The target is a YokE-like PH domain-containing protein from Clostridia, and the sequence shown may be one domain of it. The binder is a nanobody of 121 residues. Both are numbered sequentially along the chains given here.

Target sequence: MDFAMSVLKEDENILASLKCNLKSFIDFTIVDENGVLLVTDTRVLFCKYIGRNLSVVHNFDYKLITSFNLKEDDDKNKYIIFKYNGDRVKITNIQSGDILKVCEVISNKQRVL

Starting nanobody: QVQLVESGGGLVQAGGSLRLSCAASGYLGNIFVFGWFRQAPGKEREGVAAMSSSGGRTLYADSVKGRFTISRDKGKNTVYLQMDSLKPEDTATYYCAADDDSDDSKDFVHWGQGTQVTVSS

Structure prediction before any mutation:
């Protein structure tokens, strides 16, 4: 929580967060980047830990998020999938946070927009 | 069931060009990334080029940057590798590959059978 303030804009508030992985391809390898998904009043961020601080890896504008779904894999683990500006984004290994609140906020922000 | 079929390989002289095609079929809605890999005899398979499903993000191996271009025809479900200024060290079997959200593997899941590219000096 305290470290999250270093990546936020002034007057930006966190509405929900998840400790999770983001599926990426780096150096021709599929990797799961461990970090935090921050759902704020203005945007969605995926951040990685650098020591005790966060660094923004991806910035997701609510307007460009489409096809948002909460799903379960065969082992009953929940994951989030959506498209961002046409690309698939997969959030897995959700270790902590309020998944339902994240889904609610994203849905509400898209309806208002 | 995703299927990938490469074409366009052949014999070309150094300095020449080839365009490889990868025809993708089956259910493609979950594809996360497309890639081109290559393998020369006696060497490990290496990444050449990759792109996100929309084409908005691309990645190239340093050895091909500036000479090769990955692209996609949005209407045909076909991924291309344009290879210019070819060198003998580009000689390899070239594979089209893709990955989707159906697994948790660290490797690309779908692979074509490969197409041979031979660059003569």
């Amino acid at each position: 929580m305290d470290f999250a303030m270093s990546v936020l804009k002034e007057d930006e508030n966190i509405l929900a967060s998840l400790k999770c992985n983001l599926k990426s391809f780096i150096d021709f390898t599929i990797v799961d980047e461990n970090g935090v998904l921050l759902v704020t009043d203005t945007r969605v961020l995926f951040c990685k830990y650098i020591g005790r601080n966060l660094s923004v890896v991806h910035n997701f504008d609510y307007k460009l998020i489409t096809s948002f779904n909460l799903k379960e894999d065969d082992d009953k683990n929940k994951y989030i999938i959506f498209k961002y500006n046409g690309d698939r984004v997969k959030i897995t290994n959700i270790q902590s946070g309020d998944i339902l609140k994240v889904c609610e906020v994203i849905s509400n922000k898209q309806r208002v927009l | 069931q995703v299927q990938l079929v490469e074409s366009g390989g052949g014999l070309v002289q150094a300095g020449g060009s080839l365009r490889l095609s990868c025809a993708a079929s089956g259910y493609l809605g979950n594809i996360f990334v497309f890639g081109w890999f290559r393998q020369a005899p006696g060497k490990e398979r290496e990444g050449v080029a990759a792109m996100s499903s929309s084409g908005g993000r691309t990645l190239y191996a340093d050895s091909v940057k500036g000479r090769f271009t990955i692209s996609r025809d949005k209407g045909k479900n076909t991924v291309y590798l344009q290879m210019d200024s070819l060198k003998p060290e580009d000689t390899a079997t070239y594979y089209c590959a893709a990955d989707d959200d159906s697994d948790d593997s660290k490797d690309f899941v779908h692979w074509g059978q490969g197409t041979q590219v031979t660059v003569s000096s």

All structures and all effects on binding described here are computed by a predictive model, and none is measured at the bench.

In the starting pose, the three CDRs cover a target surface built mostly from strands. Its greasy part is formed by target Phe25, Phe28 and Ile30, which meet binder Phe32, Val33, Phe37, Ala50, Leu59 and Phe108. Around it lies a basic rim of target Lys23, Arg88 and Lys90. CDR3 answers this rim with acids: Asp99 pairs with Lys23, and Asp101 with Arg88. In CDR2, Ser52 and Ser54 hydrogen-bond to target Asp87. This design is the first parent, and each mutant is compared with the parent of its moment.

## Ser52Asn + Gly55Arg + Lys106Met

Two edits fall in CDR2 and one in CDR3. In the parent, Ser52 hydrogen-bonds to target Asp87, Gly55 lies near the same residue without a steady contact, and Lys106 forms a backbone-to-backbone hydrogen bond with target Ile30. Binding of the triple mutant is predicted to show a large loss relative to the parent, which is retained. The model finds no reliable placement for the mutant, so its contacts cannot be read. They do not explain the loss, nor can it be assigned to any one edit.

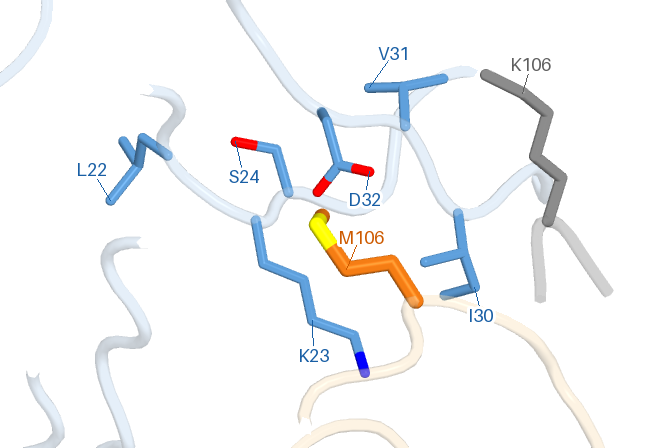
Close-up of Lys106Met, laid onto the earlier design's pose, near target Lys23 and Ile30; the old side chain is gray, the new one orange and the target's residues blue. Here and below, any dashes link polar atoms that lie close in one sampled model; a bond that most other predictions lack is treated as absent in the text.

## Ser53Ala + Asp101Leu

Ser53, in CDR2, sits near target Gly86, Asp87 and Arg88 without a firm contact. Asp101, in CDR3, forms a salt bridge with target Arg88, touches Ile81 and Lys90, and hydrogen-bonds to Lys90 through its backbone. Bearing both substitutions, the binder is predicted to bind more strongly, and the mutant becomes the parent. Leu101 gives up the salt bridge but lies against target Lys23 and Lys90, keeping its backbone bond. Ala53 gains a backbone hydrogen bond to Asp87. Asp99 loses its salt bridge with Lys23, while Asp104 gains one. Nonpolar contact at 101 may be worth more than the lost charge pair, though the two edits are not separated.

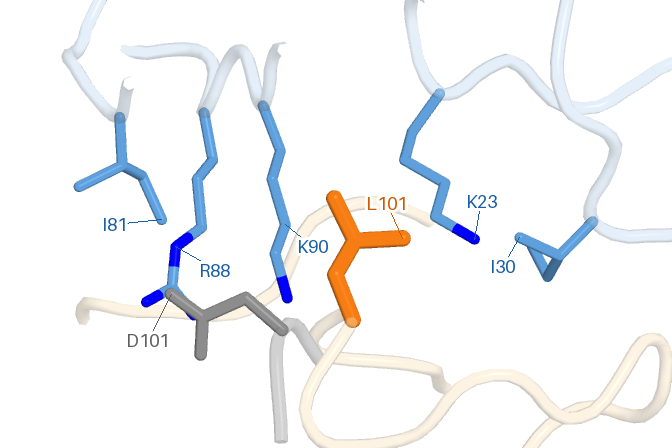
Close-up of Asp101Leu with target Lys23, Ile30, Ile81, Arg88 and Lys90.

## Phe32Leu + Ala50Arg + Leu59Met

These edits change the greasy centre. Phe32 (CDR1) lies against target Ser24, Phe25 and Ile30; Ala50 (CDR2) against Phe25 and Phe28; Leu59 (CDR2) against Phe25, Asp27 and Phe28. Once all three are adopted, the binder is expected to hold the target far more loosely, and the parent stays. The mutant has no trustworthy pose, so no new contacts can be described. Arg50 is a plausible culprit, since it places a long, charged side chain where a small one meets two phenylalanines, but the trial does not isolate it.

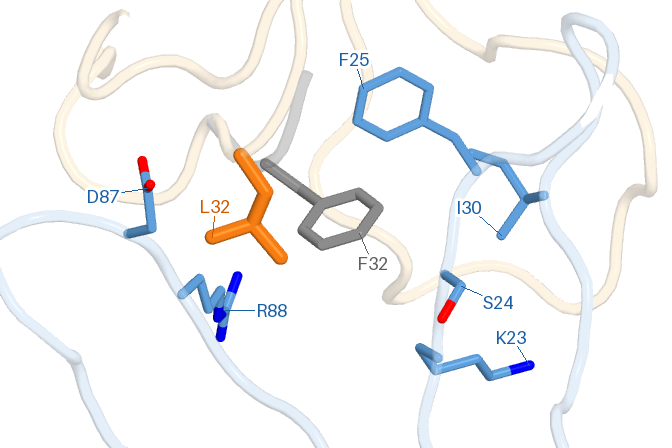
Close-up of Phe32Leu, laid onto the earlier design's pose, with target Ser24, Phe25 and Ile30.

## Ala53Leu + Phe108Arg

Ala53 contributes its backbone hydrogen bond to target Asp87, and Phe108, late in CDR3, rests on target Ile30. With both edits, the predicted association seems to hold at about the parent's level, and the parent is kept. Leu53 retains the backbone bond, whereas Arg108 has no steady target contact. The pose shifts: Phe32 exchanges Ile30 for Lys23, and Leu101 reaches Ile30. The contact of Phe108 may therefore be dispensable, although two opposing effects could also cancel.

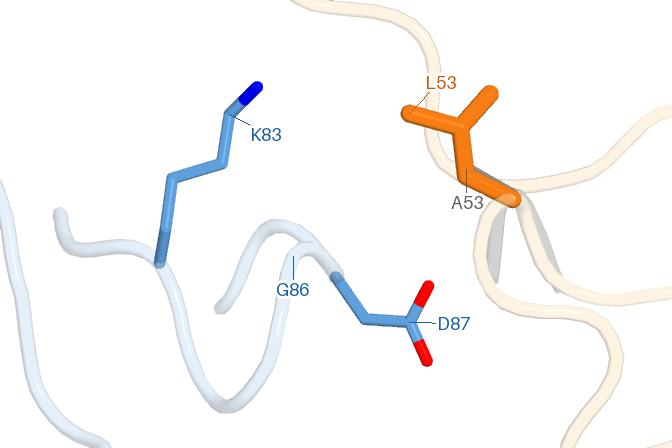
Close-up of Ala53Leu with target Lys83, Gly86 and Asp87.

## Asp99Phe

This single edit is in CDR3, where Asp99 touches target Ile30 but no longer pairs with a lysine. The mutant plausibly binds the target better, by the model's estimate, and it becomes the parent. Phe99 lies against both Phe25 and Ile30. In the shifted pose, Leu101 also contacts Arg88 and hydrogen-bonds to it through its backbone, while Ser102 gains a backbone bond to Lys90. Some contacts from Asn30, Leu59 and Ala61 are lost. A large aromatic side chain probably suits this nonpolar patch better than a charged one.

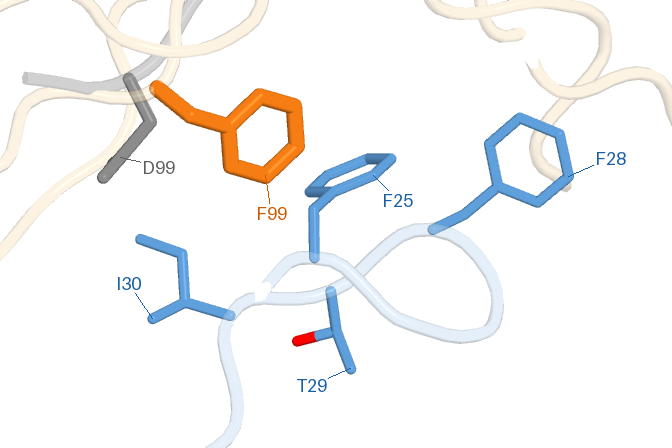
Close-up of Asp99Phe with target Phe25, Phe28, Thr29 and Ile30.

## Ser52Phe + Ser54Asp + Ser102Lys

Ser52 now only neighbours target Asp87, while Ser54 hydrogen-bonds to it through both backbone and side chain. Ser102, in CDR3, has a backbone hydrogen bond to target Lys90. Binding of this mutant is predicted to be weaker than the parent's, which is retained. Phe52 finds Phe25, and Lys102 keeps the backbone bond, but Asp54 merely lies against Gly86 and Asp87, without its hydrogen bonds. Phe32 also loses Ile30. Placing an acid beside the target's own acid is a likely cost, though the edits are not tested apart.

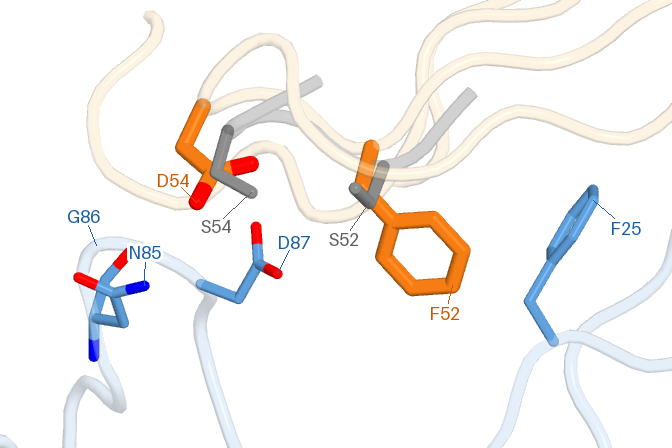
Close-up of Ser52Phe and Ser54Asp with target Phe25, Asn85, Gly86 and Asp87.

## Asn30Ser + Leu101Asp

Asn30, in CDR1, hydrogen-bonds to target Arg88 and lies against it. Leu101 touches target Lys23, Ile30, Arg88 and Lys90, with a backbone hydrogen bond to Arg88. Bearing both substitutions, the binder is predicted to bind less strongly, so the parent stands. Ser30 comes close to Arg88 without a firm hold. Asp101 regains a salt bridge with Arg88 but loses Ile30, and Phe32 no longer meets Ser24 or Phe25. This agrees with the inference that nonpolar contact at 101 matters more than a charge pair, but the shorter Ser30 may share the blame.

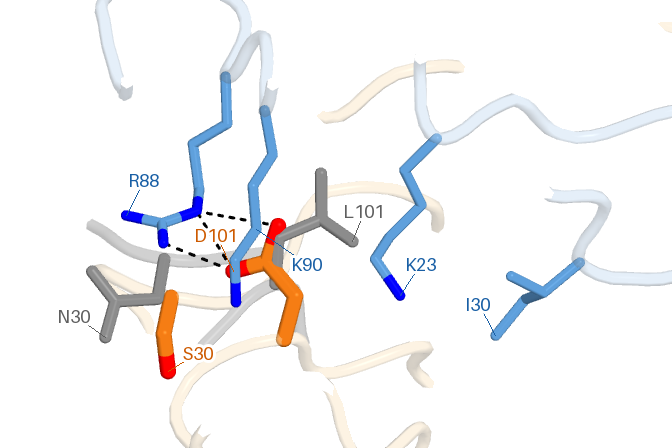
Close-up of Asn30Ser and Leu101Asp with target Lys23, Ile30, Arg88 and Lys90.

## Phe32Ser + Phe99Tyr + Asp103Ser

Phe32 lies against target Ser24, Phe25 and Ile30, and Phe99 against Phe25 and Ile30. Asp103, in CDR3, forms salt bridges with target Lys71 and Arg88 and a backbone hydrogen bond to Tyr79. Once these edits are adopted, the binder is modelled as binding far more loosely, and the parent is unchanged. Ser32 has no steady contact, Tyr99 keeps only Ile30, and Ser103 merely approaches Lys23 and Lys90. The pose shifts, and Asn30 loses Arg88. Serine is probably too small and polar to replace Phe32, but the loss of the acid at 103 is not separated from this.

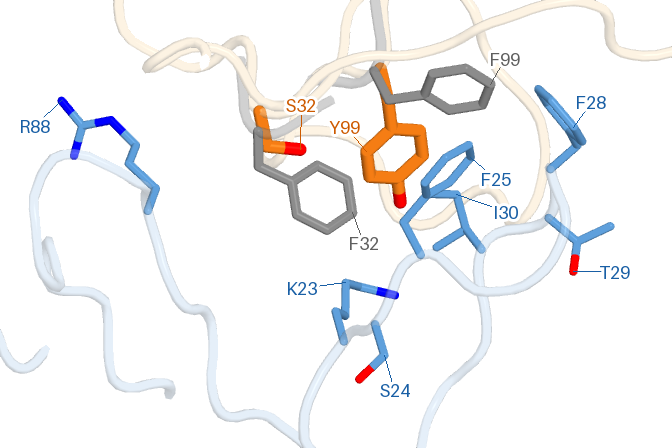
Close-up of Phe32Ser and Phe99Tyr with target Ser24, Phe25, Ile30 and Arg88.

## Phe99His

Here Phe99, which rests on target Phe25 and Ile30, is edited alone. With histidine in its place, the predicted association seems to deteriorate, and the parent is kept. His99 still touches Ile30 but not Phe25. The pose moves, and Asn30 loses both its hydrogen bond to Arg88 and its contact with that residue, while Phe32 gains Lys23. Histidine is aromatic but smaller and more polar than phenylalanine, which may be why it serves this greasy patch less well.

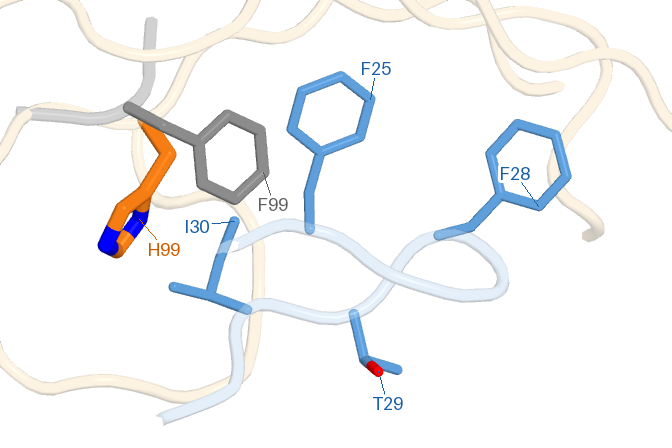
Close-up of Phe99His with target Phe25, Phe28, Thr29 and Ile30.

## Val33Thr

Val33, in CDR1, lies against target Phe25. The mutant plausibly binds the target about as well as the parent, according to the model, and the parent is not replaced. Thr33 makes the same contact with Phe25, and no other change stands out. Valine and threonine are close in size, so the added hydroxyl group is apparently tolerated here.

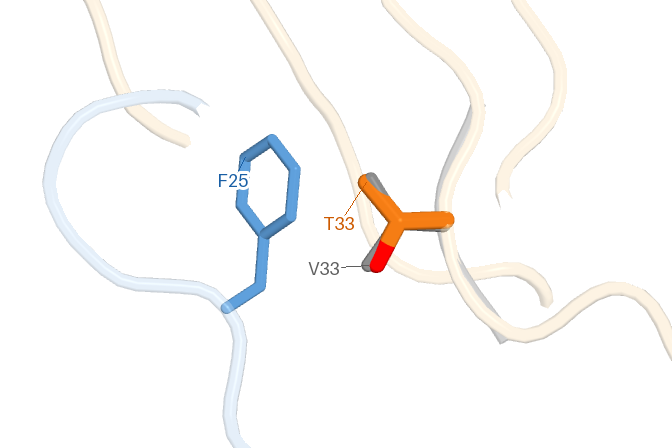
Close-up of Val33Thr with target Phe25.

## Phe99Tyr + Leu101Tyr + Asp107Thr

All three edits are in CDR3. Phe99 meets target Phe25 and Ile30; Leu101 touches Lys23, Ile30, Arg88 and Lys90; Asp107 forms salt bridges with Lys23 and Lys90. The comparison with the parent yields a large predicted loss, and the parent remains. Tyr99 keeps both contacts and adds a side-chain hydrogen bond to the backbone of Phe28. Tyr101 bonds similarly to the backbone of Lys23 but loses Ile30. Thr107 only nears Ile30. Removing the negative charge that faces two lysines is a reasonable explanation, though not an isolated one.

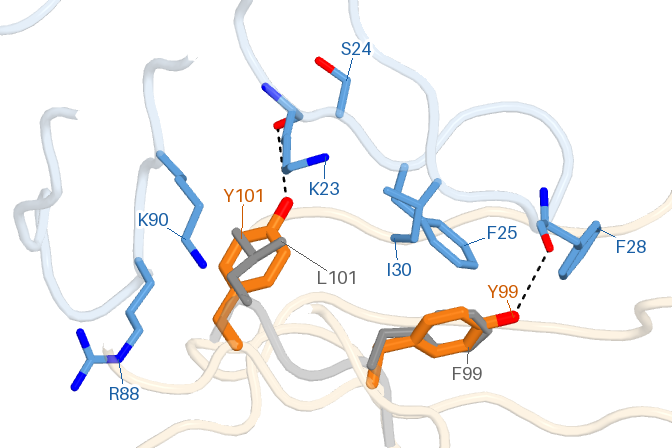
Close-up of Phe99Tyr and Leu101Tyr with target Lys23, Phe25, Phe28, Ile30, Arg88 and Lys90.

## Gly29Gln + Leu101Gln

Gly29, in CDR1, has a backbone hydrogen bond to target Lys83, and Leu101 makes the broad contact already described. Bearing both glutamines, the binder is predicted to bind the target much less strongly, and the parent stays. Gln29 approaches Lys83 and Arg88 without a steady contact. Gln101 keeps its backbone bond to Arg88 and touches Arg88 and Lys90, but loses Lys23 and Ile30. Phe32 also leaves Ser24 and Phe25. A polar side chain at 101 probably replaces the nonpolar contact poorly, but Gly29Gln may contribute as well.

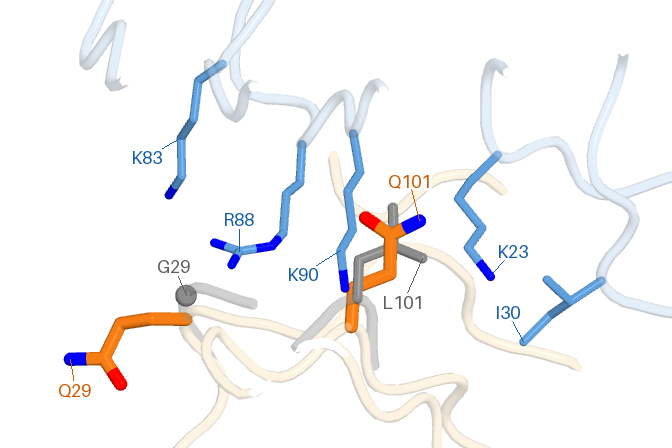
Close-up of Gly29Gln and Leu101Gln with target Lys23, Ile30, Lys83, Arg88 and Lys90.

## Ala53Ser + Val109Thr

Ala53 now only neighbours target Asp87, and Val109, at the end of CDR3, has no steady target contact. Once both edits are adopted, the binder is expected to bind more loosely, so the parent is retained. Ser53 gains a backbone hydrogen bond to Asp87, and Thr109 still touches nothing firmly. Elsewhere, Phe99 loses Phe25 and Asn30 no longer lies against Arg88, while Phe32 gains Lys23. The contacts at the edited positions do not explain the loss.

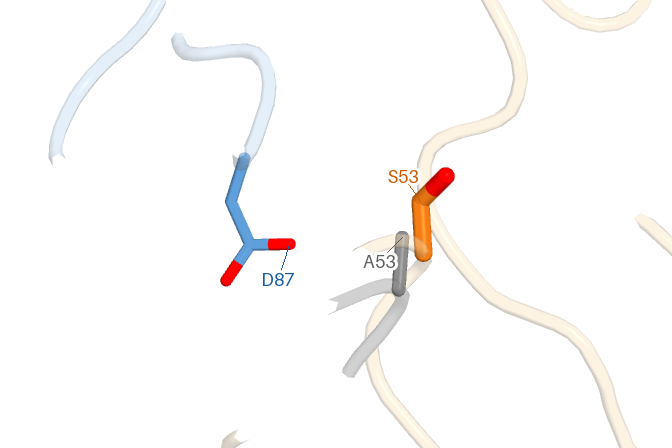
Close-up of Ala53Ser with target Asp87.

## Ala50Ser + Phe99Gly + Ser105Asp

Ala50 lies against target Phe25 and Phe28, Phe99 against Phe25 and Ile30, and Ser105, in CDR3, sits near Lys90 without a steady contact. With these edits, the association is predicted to worsen, and the parent holds its place. Ser50 keeps both phenylalanines. Gly99 is left merely close to Ile30, and Asp105 comes near target Asp73 and Asp75, which carry the same charge. The missing aromatic side chain at 99 is a likely cause, but the like charges at 105 may add to it.

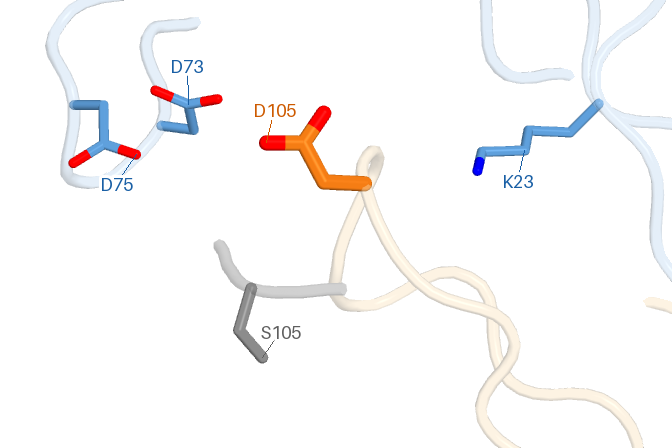
Close-up of Ser105Asp, with the old binder laid onto the new pose, near target Lys23, Asp73 and Asp75.

## Leu59Val + Phe99Leu + Ser102Tyr

Leu59 and Phe99 both serve the greasy centre, the first through target Phe25 and Phe28, the second through Phe25 and Ile30. Ser102 has its backbone hydrogen bond to Lys90. This mutant plausibly binds the target worse, in the model's view, and the parent is kept. Val59 preserves its contacts, Leu99 retains only Ile30, and Tyr102 trades the backbone bond for contact with Tyr79 and Ile81. The pose shifts, and Phe32 loses Ile30. The smaller, non-aromatic Leu99 may fill the patch less well, but the edits remain entangled.

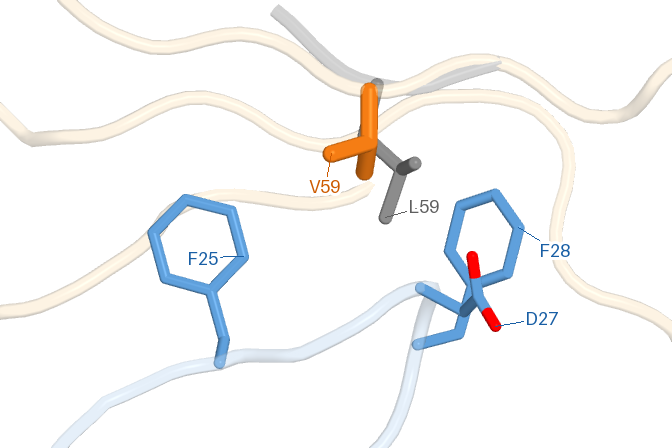
Close-up of Leu59Val with target Phe25, Asp27 and Phe28.

## Ser102Arg + Asp104Gly + Ser105Ile

These neighbouring edits are in CDR3. Ser102 has a backbone hydrogen bond to target Lys90, Asp104 lies close to target Asp74, and Ser105 only nears Lys90. Binding is predicted to improve on the parent, and the mutant takes its place. Arg102 keeps the backbone bond. Gly104 gains backbone bonds to Tyr79 and Lys90. Ile105 bonds to Lys23 through its backbone and lies against Asn77, Tyr79 and Thr92. Lys106 also gains a backbone bond to Lys90, while Asp103 loses its own to Tyr79. Removing an acid from beside Asp74 probably helps, although the three edits are not separated.

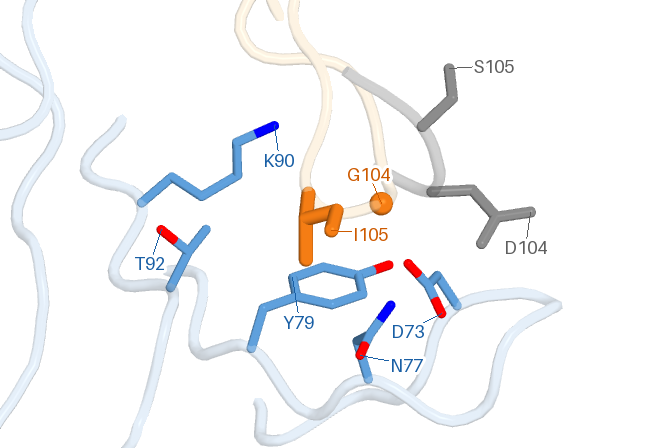
Close-up of Asp104Gly and Ser105Ile, with the old binder laid onto the new pose, near target Asp73, Asn77, Tyr79, Lys90 and Thr92.

## The best design and what the target favors

The last parent is the overall best, and its predicted improvement over the starting design is large. It carries Ser53Ala, Asp99Phe, Asp101Leu, Ser102Arg, Asp104Gly and Ser105Ile.

Best design: QVQLVESGGGLVQAGGSLRLSCAASGYLGNIFVFGWFRQAPGKEREGVAAMSASGGRTLYADSVKGRFTISRDKGKNTVYLQMDSLKPEDTATYYCAAFDLRDGIKDFVHWGQGTQVTVSS

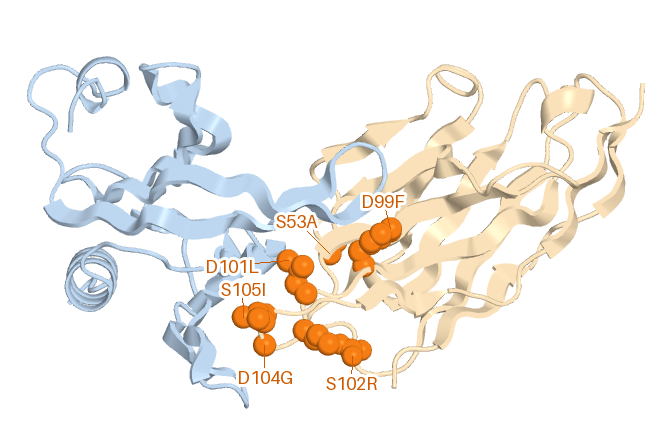
The whole final complex, with the target pale blue, the binder pale orange and the side chains that differ from the start shown as orange spheres.

The predictions favor a binder that fills the patch of target Phe25, Phe28 and Ile30 with nonpolar side chains. Position 99 is the clearest case: phenylalanine improves on aspartate and outperforms histidine in single edits, while mutants with tyrosine, leucine or glycine there also fare worse, always alongside other edits. Phe32, Ala50 and Leu59 support the same patch. Mutants that alter them do worse, but never in isolation, and Ser50 and Val59 keep their contacts. Position 33 accepts valine or threonine.

Leucine appears best at 101, where aspartate, tyrosine and glutamine all occur in weaker mutants, each with a companion edit. On the basic rim, Asp103 and Asp107 are worth keeping for their salt bridges with target Lys71, Arg88, Lys23 and Lys90, and Asn30 for its hold on Arg88.

Acids look unwelcome near the target's own: at 54, beside Asp87, and at 104 and 105, near Asp73, Asp74 and Asp75. Ser54 suits the first site, and glycine followed by isoleucine the second. Position 102 works mainly through its backbone, which serine, lysine and arginine all preserve. Where edits were made together, these preferences are best read as leads for single-edit tests, not as settled rules.